The target is the YlxR domain-containing protein from unclassified Candidatus Peregrinibacteria; the sequence shown may be one domain of it.

Target sequence: MVSLRTCIGCRQKFPQLELLKITRLKNQTIKIIFPLVKEMGESGRSVYLCPKTGCFDKCFKRKGKDGVEYGLKVKVDDKTRNSILEKIDKTEN

Starting binder, a nanobody (VHH): QVQLVESGGGLVQVGGSLRLSCVVSGSFFRYGLIGWYRQAPGKRREMVADIFIFGRTDYAGSVKGRFTISRDNAKKTSYLQMNNVKPEDTGVYYCRLFSLGSYWGQGTQVTVSS

Predicted starting complex, target first:
């Protein structure tokens, strides 16, 4: 049985291993975790996102209790938003 | 560390078929999103097809029904089967691996001739 999570962008369920994990840590900072990265015990609220720019755009346009900031219970500044986009869109040589 | 090598490009007649391959070297293929993109002269690179590790696929509207993406995880290879090709399919085709980062191949040229 694979562990499913809802993408906060498109609102569809996918295996957790296909999604980016965005976690608010105890110190209120936000950590972005690639699907393949094995995590040591992380605590805090998390949301999940398909690693696609379309889902990135959707999740940051969404307001209220369906939005990223509500899900994480913390404000997400432009620096953090750009860091998430870089993880999705950055070209490696 | 991670390299993607496309092959199978070339000249194909309108209405014909061509199969592109992308071989991924390195340890990250198993859980990565594989995508095929193309770029025509003077245009931006555009998504053609994506395939996730568990088989979910997405296609650009312009190729849906004509192109099929697949992957063979044991061979670390993705395939793009191009059927009923059209002149607008001409371009350089790139494969992309999204894993611990976004990795791109060097591209393979596809030219559709009448």
């Amino acid at each position: 049985m694979v562990s499913l999570r809802t993408c906060i962008g498109c609102r569809q369920k996918f295996p957790q291993l296909e999604l980016l994990k965005i976690t608010r840590l105890k110190n209120q900072t936000i950590k972005i975790i690639f699907p393949l990265v094995k995590e040591m015990g992380e605590s805090g609220r998390s949301v999940y996102l398909c690693p696609k720019t379309g889902c990135f755009d959707k999740c940051f346009k969404r307001k209220g209790k369906d939005g990223v900031e509500y899900g994480l219970k913390v404000k997400v500044d432009d620096k953090t938003r750009n860091s998430i986009l870089e993880k999705i869109d950055k070209t490696e040589n | 560390q991670v390299q993607l090598v496309e092959s199978g490009g070339g000249l194909v007649q309108v209405g014909g078929s061509l199969r592109l391959s992308c071989v991924v070297s390195g340890s990250f293929f198993r859980y990565g999103l594989i995508g095929w993109y193309r770029q025509a002269p003077g245009k931006r690179r555009e998504m053609v097809a994506d395939i996730f590790i568990f088989g979910r696929t997405d296609y650009a509207g312009s190729v849906k029904g004509r192109f099929t993406i697949s992957r063979d995880n044991a061979k670390k290879t993705s395939y793009l089967q191009m059927n009923n090709v059209k002149p607008e399919d001409t371009g350089v085709y790139y494969c992309r691996l999204f894993s611990l980062g976004s990795y791109w191949g060097q591209g393979t040229q596809v030219t559709v001739s009448s």

Both chains are numbered sequentially as shown. None of these binders has been made or tested in the laboratory: the structures are computed, and every statement about binding is a prediction.

## Mutant 1: F52Y

The starting design is the first template, meaning the best design so far, on which each mutant is built. The edit is in CDR2, where the binder's F52 lies against E18 and K52 of the target. F52Y keeps the aromatic ring and adds a hydroxyl group.

Predicted affinity increases, and the edit is carried forward. Y52 now rests on the target's F14 and E18 and forms a hydrogen bond to the target's K52. In CDR1, F28 also picks up contact with the target's L36. The likely gain is a polar group beside a lysine, at no cost in aromatic surface.

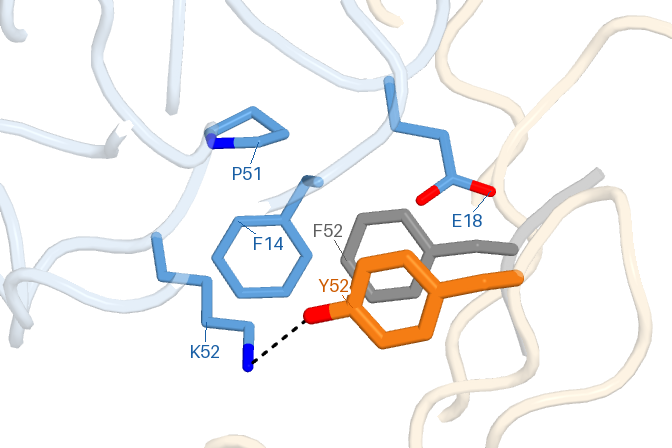
F52Y close-up, with the old side chain in gray, the new one in orange and the target's F14, E18, P51 and K52 in blue. The close-ups each come from a single predicted structure, whose polar contacts are dashed; the text follows the consensus of the predictions, so the two can differ.

## Mutant 2: R56W

R56, also in CDR2, lies along the ring of the target's F14. R56W replaces a long, positively charged side chain with a large, uncharged aromatic one.

The mutant is a far poorer predicted binder, so the template stands. The model does not settle on a dependable placement for W56, and no new contacts can be read. A plausible reason is the loss of arginine's charge and hydrogen-bonding capacity, which tryptophan's broad ring does not replace.

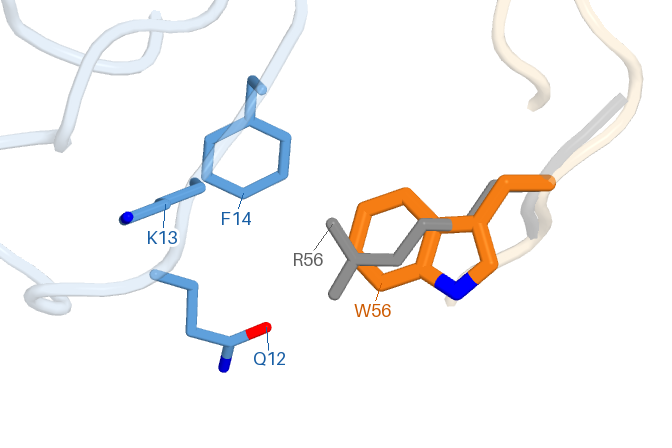
R56W laid onto the template's pose, with the target's Q12, K13 and F14.

## Mutant 3: F98L + Y103R

Two CDR3 edits come together. F98 sits among E18, L19, L20, F34, P35 and P51 of the target, a largely greasy set, while Y103 lies against the target's E92. F98L trades a ring for a smaller aliphatic chain; Y103R trades a ring for a positive charge.

This mutant is inferior by the score, by a plain margin, and the template is kept. Neither new side chain has a reliable modelled position. Losing two aromatic rings may be what hurts, but the pair cannot show which edit matters more.

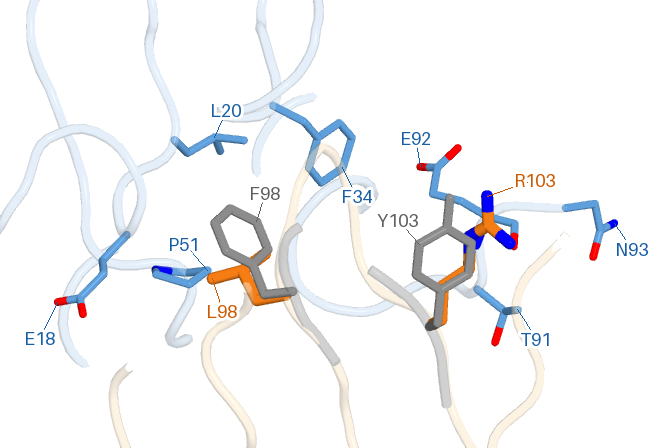
F98L + Y103R laid onto the template's pose, with E18, L20, F34, P51, T91, E92 and N93 of the target.

## Mutant 4: Y52I

Position 52 comes up again. The template's Y52 touches the target's F14 and E18 and hydrogen-bonds to the target's K52. Y52I puts a branched aliphatic side chain there, with neither ring nor hydroxyl.

Predicted binding is much weaker, and Y52 stays. The interface is not modelled firmly enough to list contacts for I52. Isoleucine cannot make the side-chain hydrogen bond to K52, which probably accounts for part of the drop.

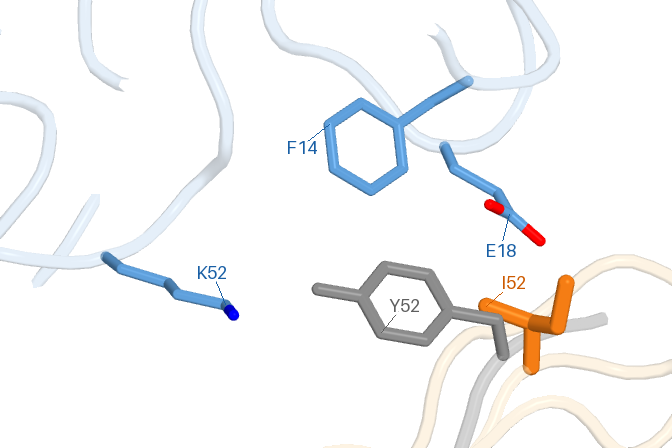
Y52I laid onto the template's pose, with the target's F14, E18 and K52.

## Mutant 5: Y52K

The same tyrosine, with the same contacts to F14, E18 and K52, is now exchanged for lysine. Y52K gives up the ring and brings in a positive charge.

The mutant is predicted to bind far worse, and the template does not change. Again the new residue has no trustworthy placement. The target's own K52 is close by, so repulsion between like charges is a reasonable suspect, along with the lost aromatic surface.

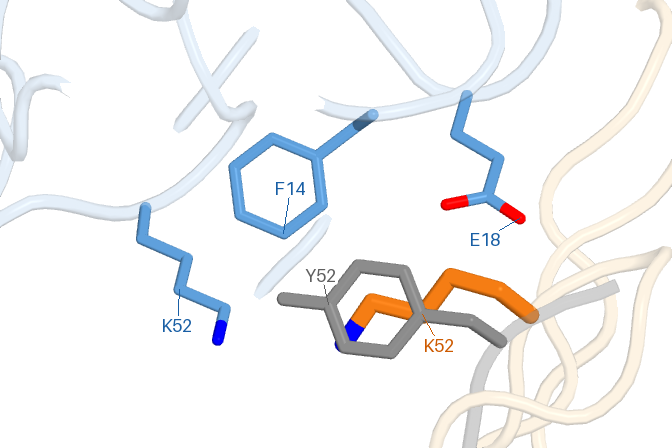
Y52K beside F14, E18 and K52 of the target.

## Mutant 6: D58W

D58, near the end of CDR2, forms a salt bridge with the target's K52. D58W removes the negative charge and installs a large aromatic side chain.

Predicted affinity decreases, plainly though not drastically, and D58 is retained. No dependable contacts are available for W58. The simplest reading is that a lysine on the target loses its oppositely charged partner.

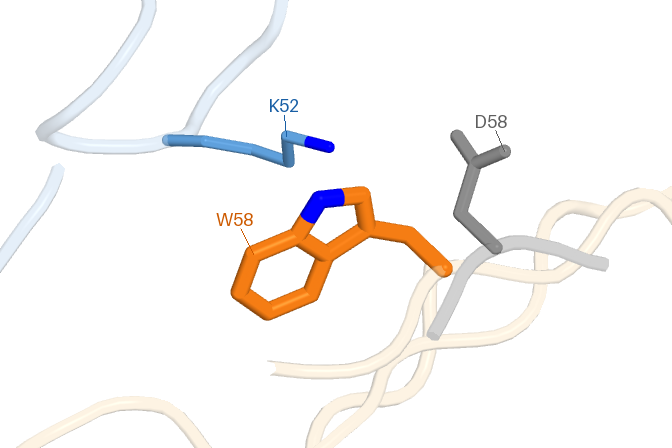
D58W beside the target's K52.

## Mutant 7: R56I

Here R56, resting on the target's F14, becomes isoleucine. R56I is a smaller change in bulk than R56W, but it too removes the charge.

The mutant is a far poorer predicted binder; the template remains as it was. I56 cannot be placed with any certainty. Since a large aromatic and a mid-sized aliphatic side chain both fail at this position in the predictions, the shared loss of arginine's polar, charged end is the likelier cause than size alone.

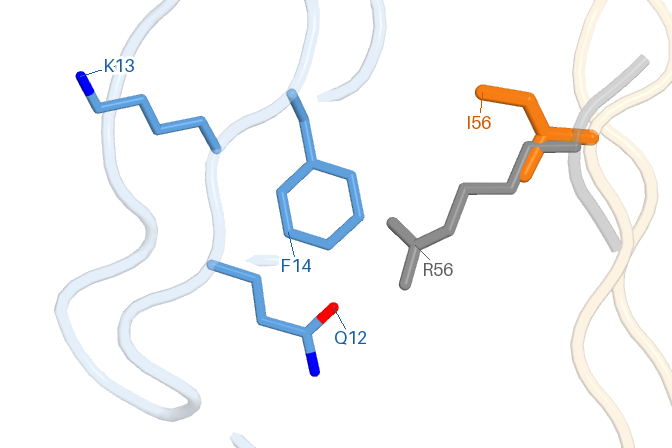
R56I laid onto the template's pose, with Q12, K13 and F14 of the target.

## Mutant 8: I53L + S102A

One edit falls in CDR2 and one in CDR3. I53 touches the target's L17 and E18, and its backbone hydrogen-bonds to E18. S102 touches F34, its side chain hydrogen-bonds to the backbone of I88, and its backbone pairs with that of E92. I53L only reshapes a greasy side chain; S102A deletes a hydroxyl.

Predicted affinity increases by a large margin, and both edits join the template. The backbone hydrogen bonds to E18 and E92 survive, while the one from the S102 side chain goes. Elsewhere, R30 reaches the target's L36, L33 reaches K52 and Y52 reaches C50, whereas F28, R96 and F98 each lose a contact. The added greasy contacts may help, but the two edits cannot be credited separately.

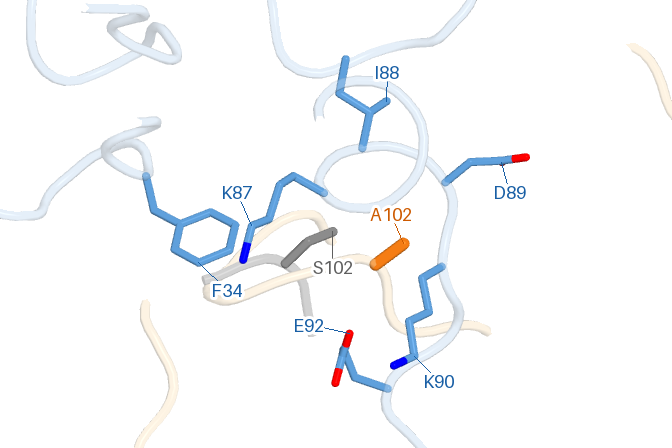
S102A, with F34, K87, I88, D89, K90 and E92 of the target.

## Mutant 9: R30N + L33F

Both edits are in CDR1. R30 lies against the target's L36, and L33 against P51 and K52. R30N shortens the side chain and removes its charge; L33F swaps an aliphatic chain for a bulkier ring.

The mutant is far inferior by the score, and the template keeps R30 and L33. Neither replacement is modelled in a credible position. Asparagine's shorter reach toward L36 and phenylalanine's greater bulk near P51 could each contribute, and the pair leaves their shares unknown.

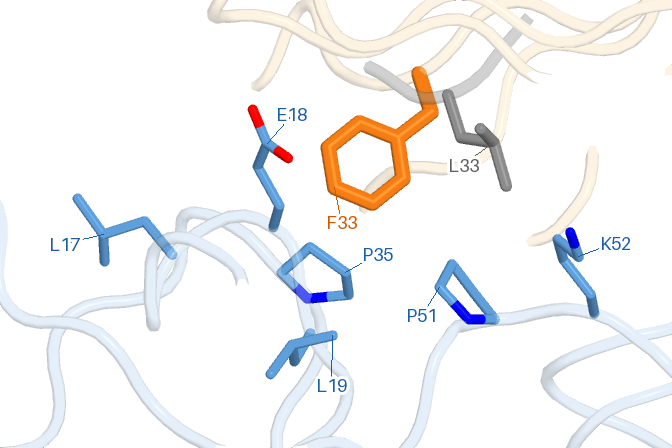
L33F, with L17, E18, L19, P35, P51 and K52 of the target.

## Mutant 10: G32S + S99P

G32 in CDR1 has no lasting contact with the target, and S99 in CDR3 only grazes F34. G32S adds a small polar side chain; S99P brings in a rigid ring that restricts the backbone.

Predicted binding is much weaker, and neither edit is adopted. With so little contact at either position beforehand, direct interactions do not explain the fall. Altered loop shape is a possible cause, since glycine is unusually flexible and proline unusually stiff.

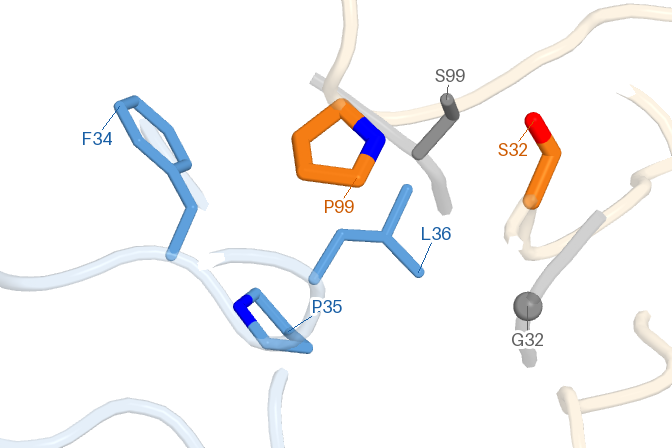
G32S + S99P, with the target's F34, P35 and L36.

## Mutant 11: F54I + Y103R

F54 in CDR2 touches the target's P15 and E18, and its backbone hydrogen-bonds to E18. Y103 in CDR3 lies against E92 and N93. F54I replaces a ring with a branched aliphatic chain, and Y103R again brings a positive charge to position 103.

The mutant is predicted to bind far worse, so the template holds. I54 touches F14 and P15 but no longer has the backbone hydrogen bond to E18, and R103 has no lasting contact despite the acidic E92 nearby. Hydrogen bonds from Y52 to K52 and from R96 to the backbone of P51 disappear too. The damage is broad, and neither edit can be singled out.

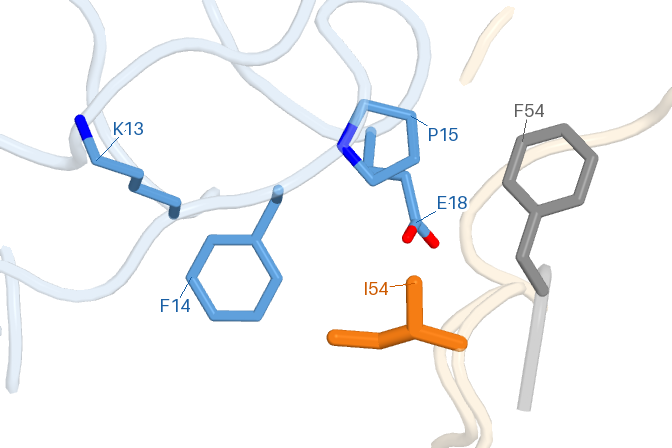
F54I, with K13, F14, P15 and E18 of the target.

## Mutant 12: F54L + L100M

F54, with the same contacts to P15 and E18, now becomes leucine, while L100 in CDR3, which lies against the target's F34, becomes methionine. Both edits keep the side chains greasy.

This is a better predicted binder, and both edits are carried forward. L54 still touches P15 and retains its backbone hydrogen bond to E18; M100 makes only light contact with F34 and E92. The contacts are, if anything, slimmer than before, so they do not explain the gain, nor do they show which edit supplies it.

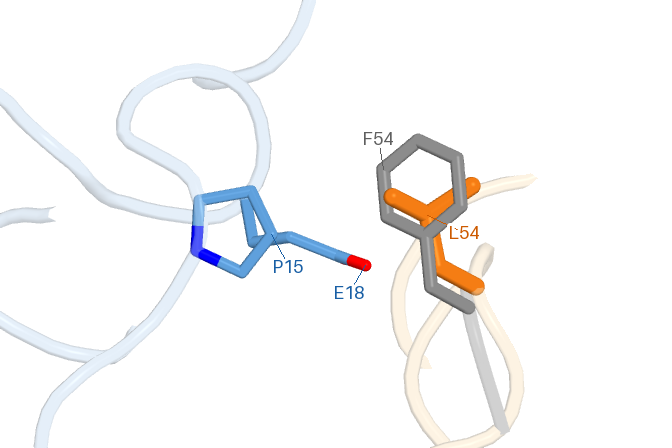
F54L, with the target's P15 and E18.

## Mutant 13: Y52R + R96I

Y52 now touches the target's F14, E18 and C50 and hydrogen-bonds to K52. In CDR3, the R96 side chain hydrogen-bonds to the backbone of P51 and I88. Y52R introduces a positive charge; R96I removes one.

Predicted affinity decreases, by a plain step, and the template is unchanged. R52 forms a salt bridge with E18 but also sits close to the target's K52, and I96 rests on T91 instead of making R96's hydrogen bonds. The whole pose shifts, and L54 loses its backbone hydrogen bond to E18. Like charges near K52 are a probable cost, though the R96I edit clouds the comparison.

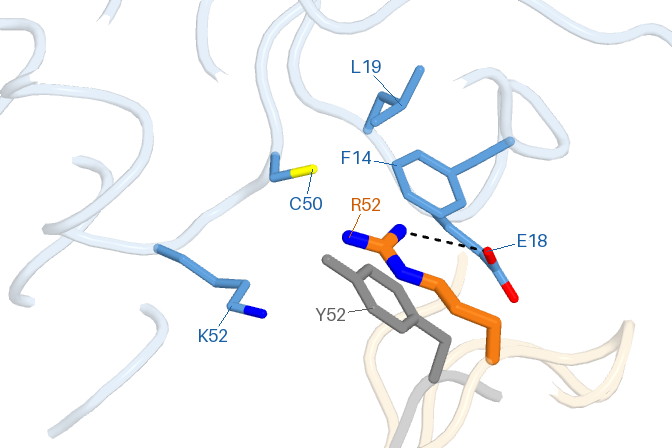
Y52R, with F14, E18, L19, C50 and K52 of the target.

## Mutant 14: G32L + S99Y

G32 and S99 are edited together again; in the template they only skim L36 and F34 of the target, respectively. G32L and S99Y both install much larger side chains.

The mutant is a far poorer predicted binder, and the small residues stay. Yet the new side chains do make contact: L32 with E18, P35 and P51, and Y99 with L36. In exchange, R30 loses L36, and L33 loses both P51 and K52. The added bulk may displace neighbors that already fit well.

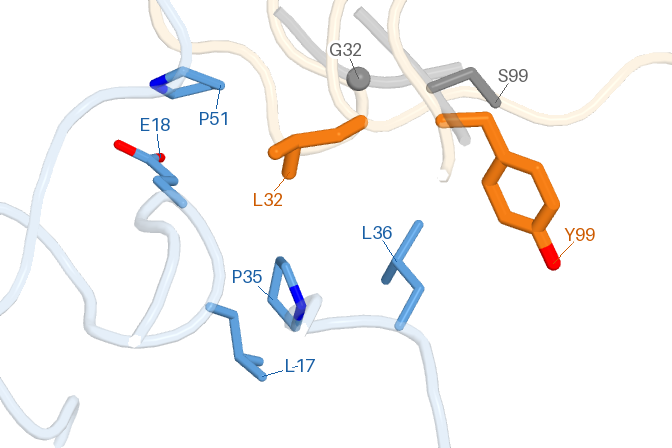
G32L + S99Y, with L17, E18, P35, L36 and P51 of the target.

## Mutant 15: S99N + Y103S

Both edits are in CDR3. S99 only grazes the target's F34, while Y103 lies against E92 and N93. S99N is a modest polar enlargement; Y103S strips the ring down to a small hydroxyl-bearing side chain.

By the score, the mutant is far inferior, and the template is retained. N99 touches F34 as lightly as before, but S103 has no lasting contact. Nearby backbone hydrogen bonds from A102 to E92 and from W104 to N93 vanish as well. Loss of the tyrosine's surface is the likelier culprit, though the pair does not prove it.

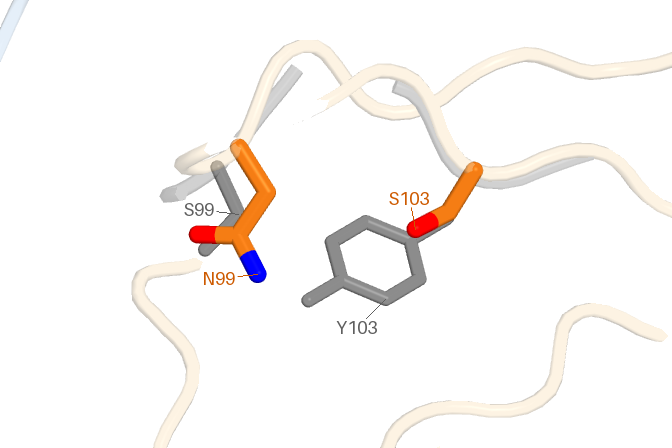
S99N + Y103S, with the old binder laid onto the new pose and no target residue close enough to be drawn.

## Mutant 16: Y103W

This edit tests position 103 alone. Y103 touches the target's E92 and N93, and Y103W keeps an aromatic side chain but makes it larger and removes the hydroxyl.

Predicted binding is much weaker, so Y103 remains. W103 still lies against E92 but loses N93. An aromatic ring is evidently not enough here in the model; tryptophan's extra size may be poorly accommodated.

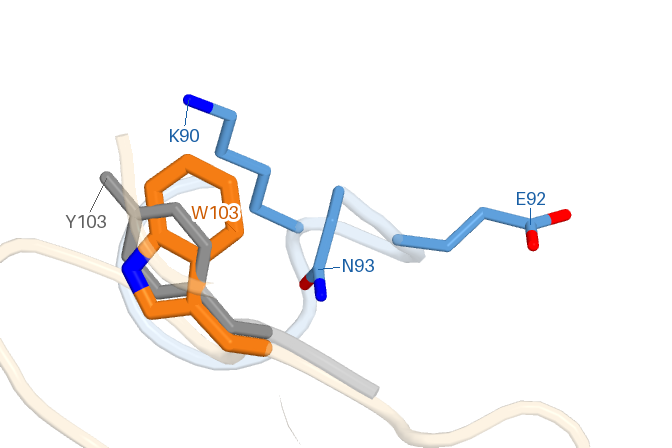
Y103W, with the target's K90, E92 and N93.

## Mutant 17: A102D

A102 in CDR3 pairs with the target's E92 through a backbone-to-backbone hydrogen bond. A102D places a negatively charged side chain at this position.

The mutant is predicted to bind far worse, and alanine is kept. D102 has no dependable modelled contacts. Because E92 is itself acidic, repulsion between negative charges is a likely reason.

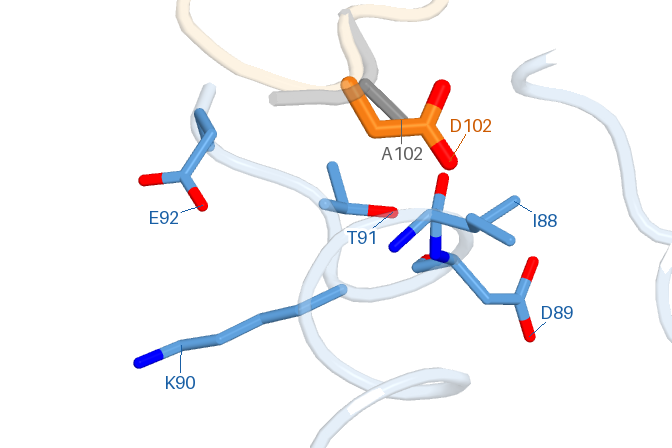
A102D laid onto the template's pose, with I88, D89, K90, T91 and E92 of the target.

## Mutant 18: Y52W + F98L

Y52 touches F14, E18 and C50 and hydrogen-bonds to K52. F98 lies among L20, F34, P35, P51, K87 and I88 of the target. Y52W enlarges the ring and drops the hydroxyl; F98L gives up a ring altogether.

Predicted affinity decreases sharply, and the template keeps both aromatics. The model offers no firm position for either new side chain. Leucine's smaller surface among so many neighbors is a reasonable part of the explanation, but the edits are not separated.

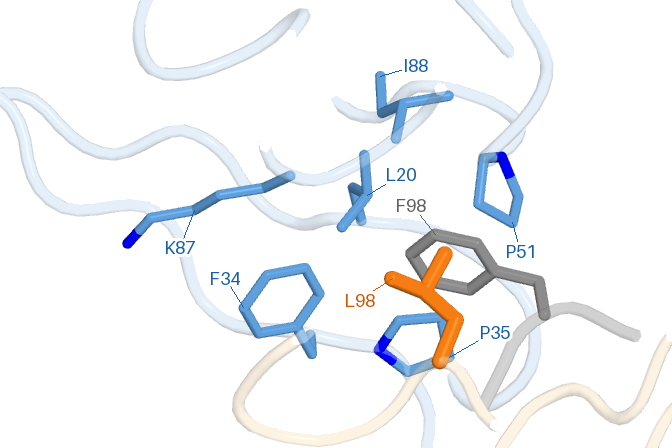
F98L, with L20, F34, P35, P51, K87 and I88 of the target.

## Mutant 19: L53R

L53 in CDR2 lies against the target's L36, and its backbone hydrogen-bonds to E18. L53R replaces the greasy side chain with a long, charged one.

The mutant is a far poorer predicted binder, and L53 stays. No reliable contacts can be given for R53. Placing a charge where leucine meets leucine is probably unfavorable, even with the acidic E18 nearby.

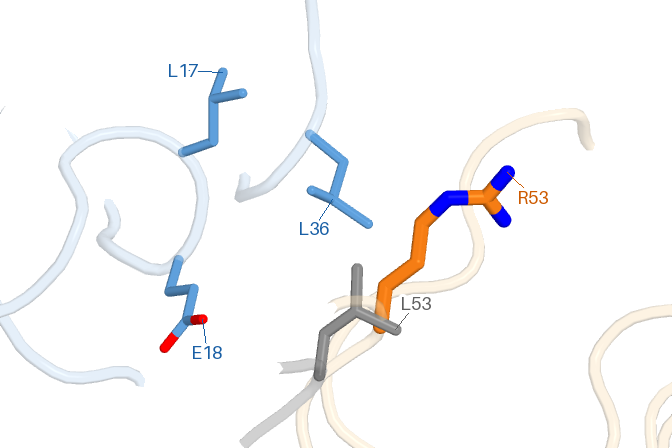
L53R, with the target's L17, E18 and L36.

## The best design and what this target wants

The best predicted binder is the template from F54L + L100M. It carries F52Y, I53L, F54L, L100M and S102A, and is predicted to bind far better than the starting design.

Final binder: QVQLVESGGGLVQVGGSLRLSCVVSGSFFRYGLIGWYRQAPGKRREMVADIYLLGRTDYAGSVKGRFTISRDNAKKTSYLQMNNVKPEDTGVYYCRLFSMGAYWGQGTQVTVSS

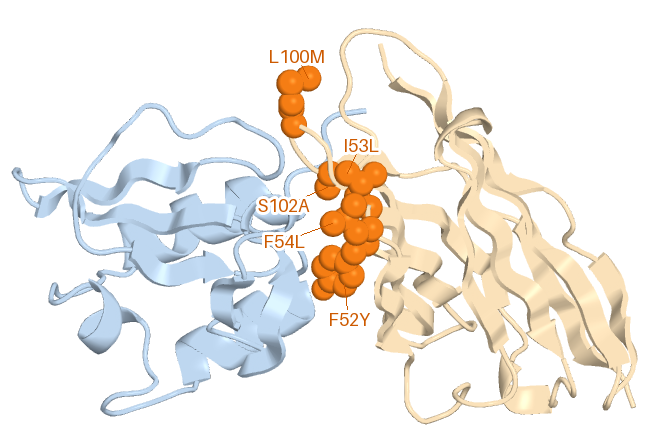
The whole final complex, with the target in pale blue, the binder in pale orange and the side chains that differ from the start as orange spheres.

The predictions favor a CDR2 that combines greasy contact with well-placed polar groups. Position 52 wants tyrosine: it lies against F14, E18 and C50 and hydrogen-bonds to K52. Phenylalanine ranks lower, isoleucine and lysine much lower, and arginine and tryptophan also fail, though only in pairs. Position 56 wants arginine, which in the final model touches Q12 and F14 and hydrogen-bonds to Q12 and the backbone of K13. Position 58 favors aspartate, facing the target's K52, as D50 also does.

Leucine suits position 53, where arginine is strongly disfavored. Leucine is also accepted at 54, but both leucines arrived with a second edit, so their own contributions remain uncertain.

In CDR3, F98 fills a greasy surface around L20, F34, P35 and P51, and leucine appears only in losing pairs. Y103 is best left alone: tryptophan fails by itself, and arginine and serine fail in combinations. Position 102 favors a small, uncharged residue beside E92; aspartate is to be avoided. R96, with its hydrogen bonds to the backbone of P51 and I88, is worth keeping, though its replacement was tried only alongside Y52R.

In CDR1, the predictions favor keeping R30 and L33, with the same caution about paired edits. G32 and S99 touch little, yet every pair that changes them loses, so extra contact there is no safe route to improvement. Overall, the model rewards small refinements that preserve the existing contacts, and penalizes misplaced charge and added bulk.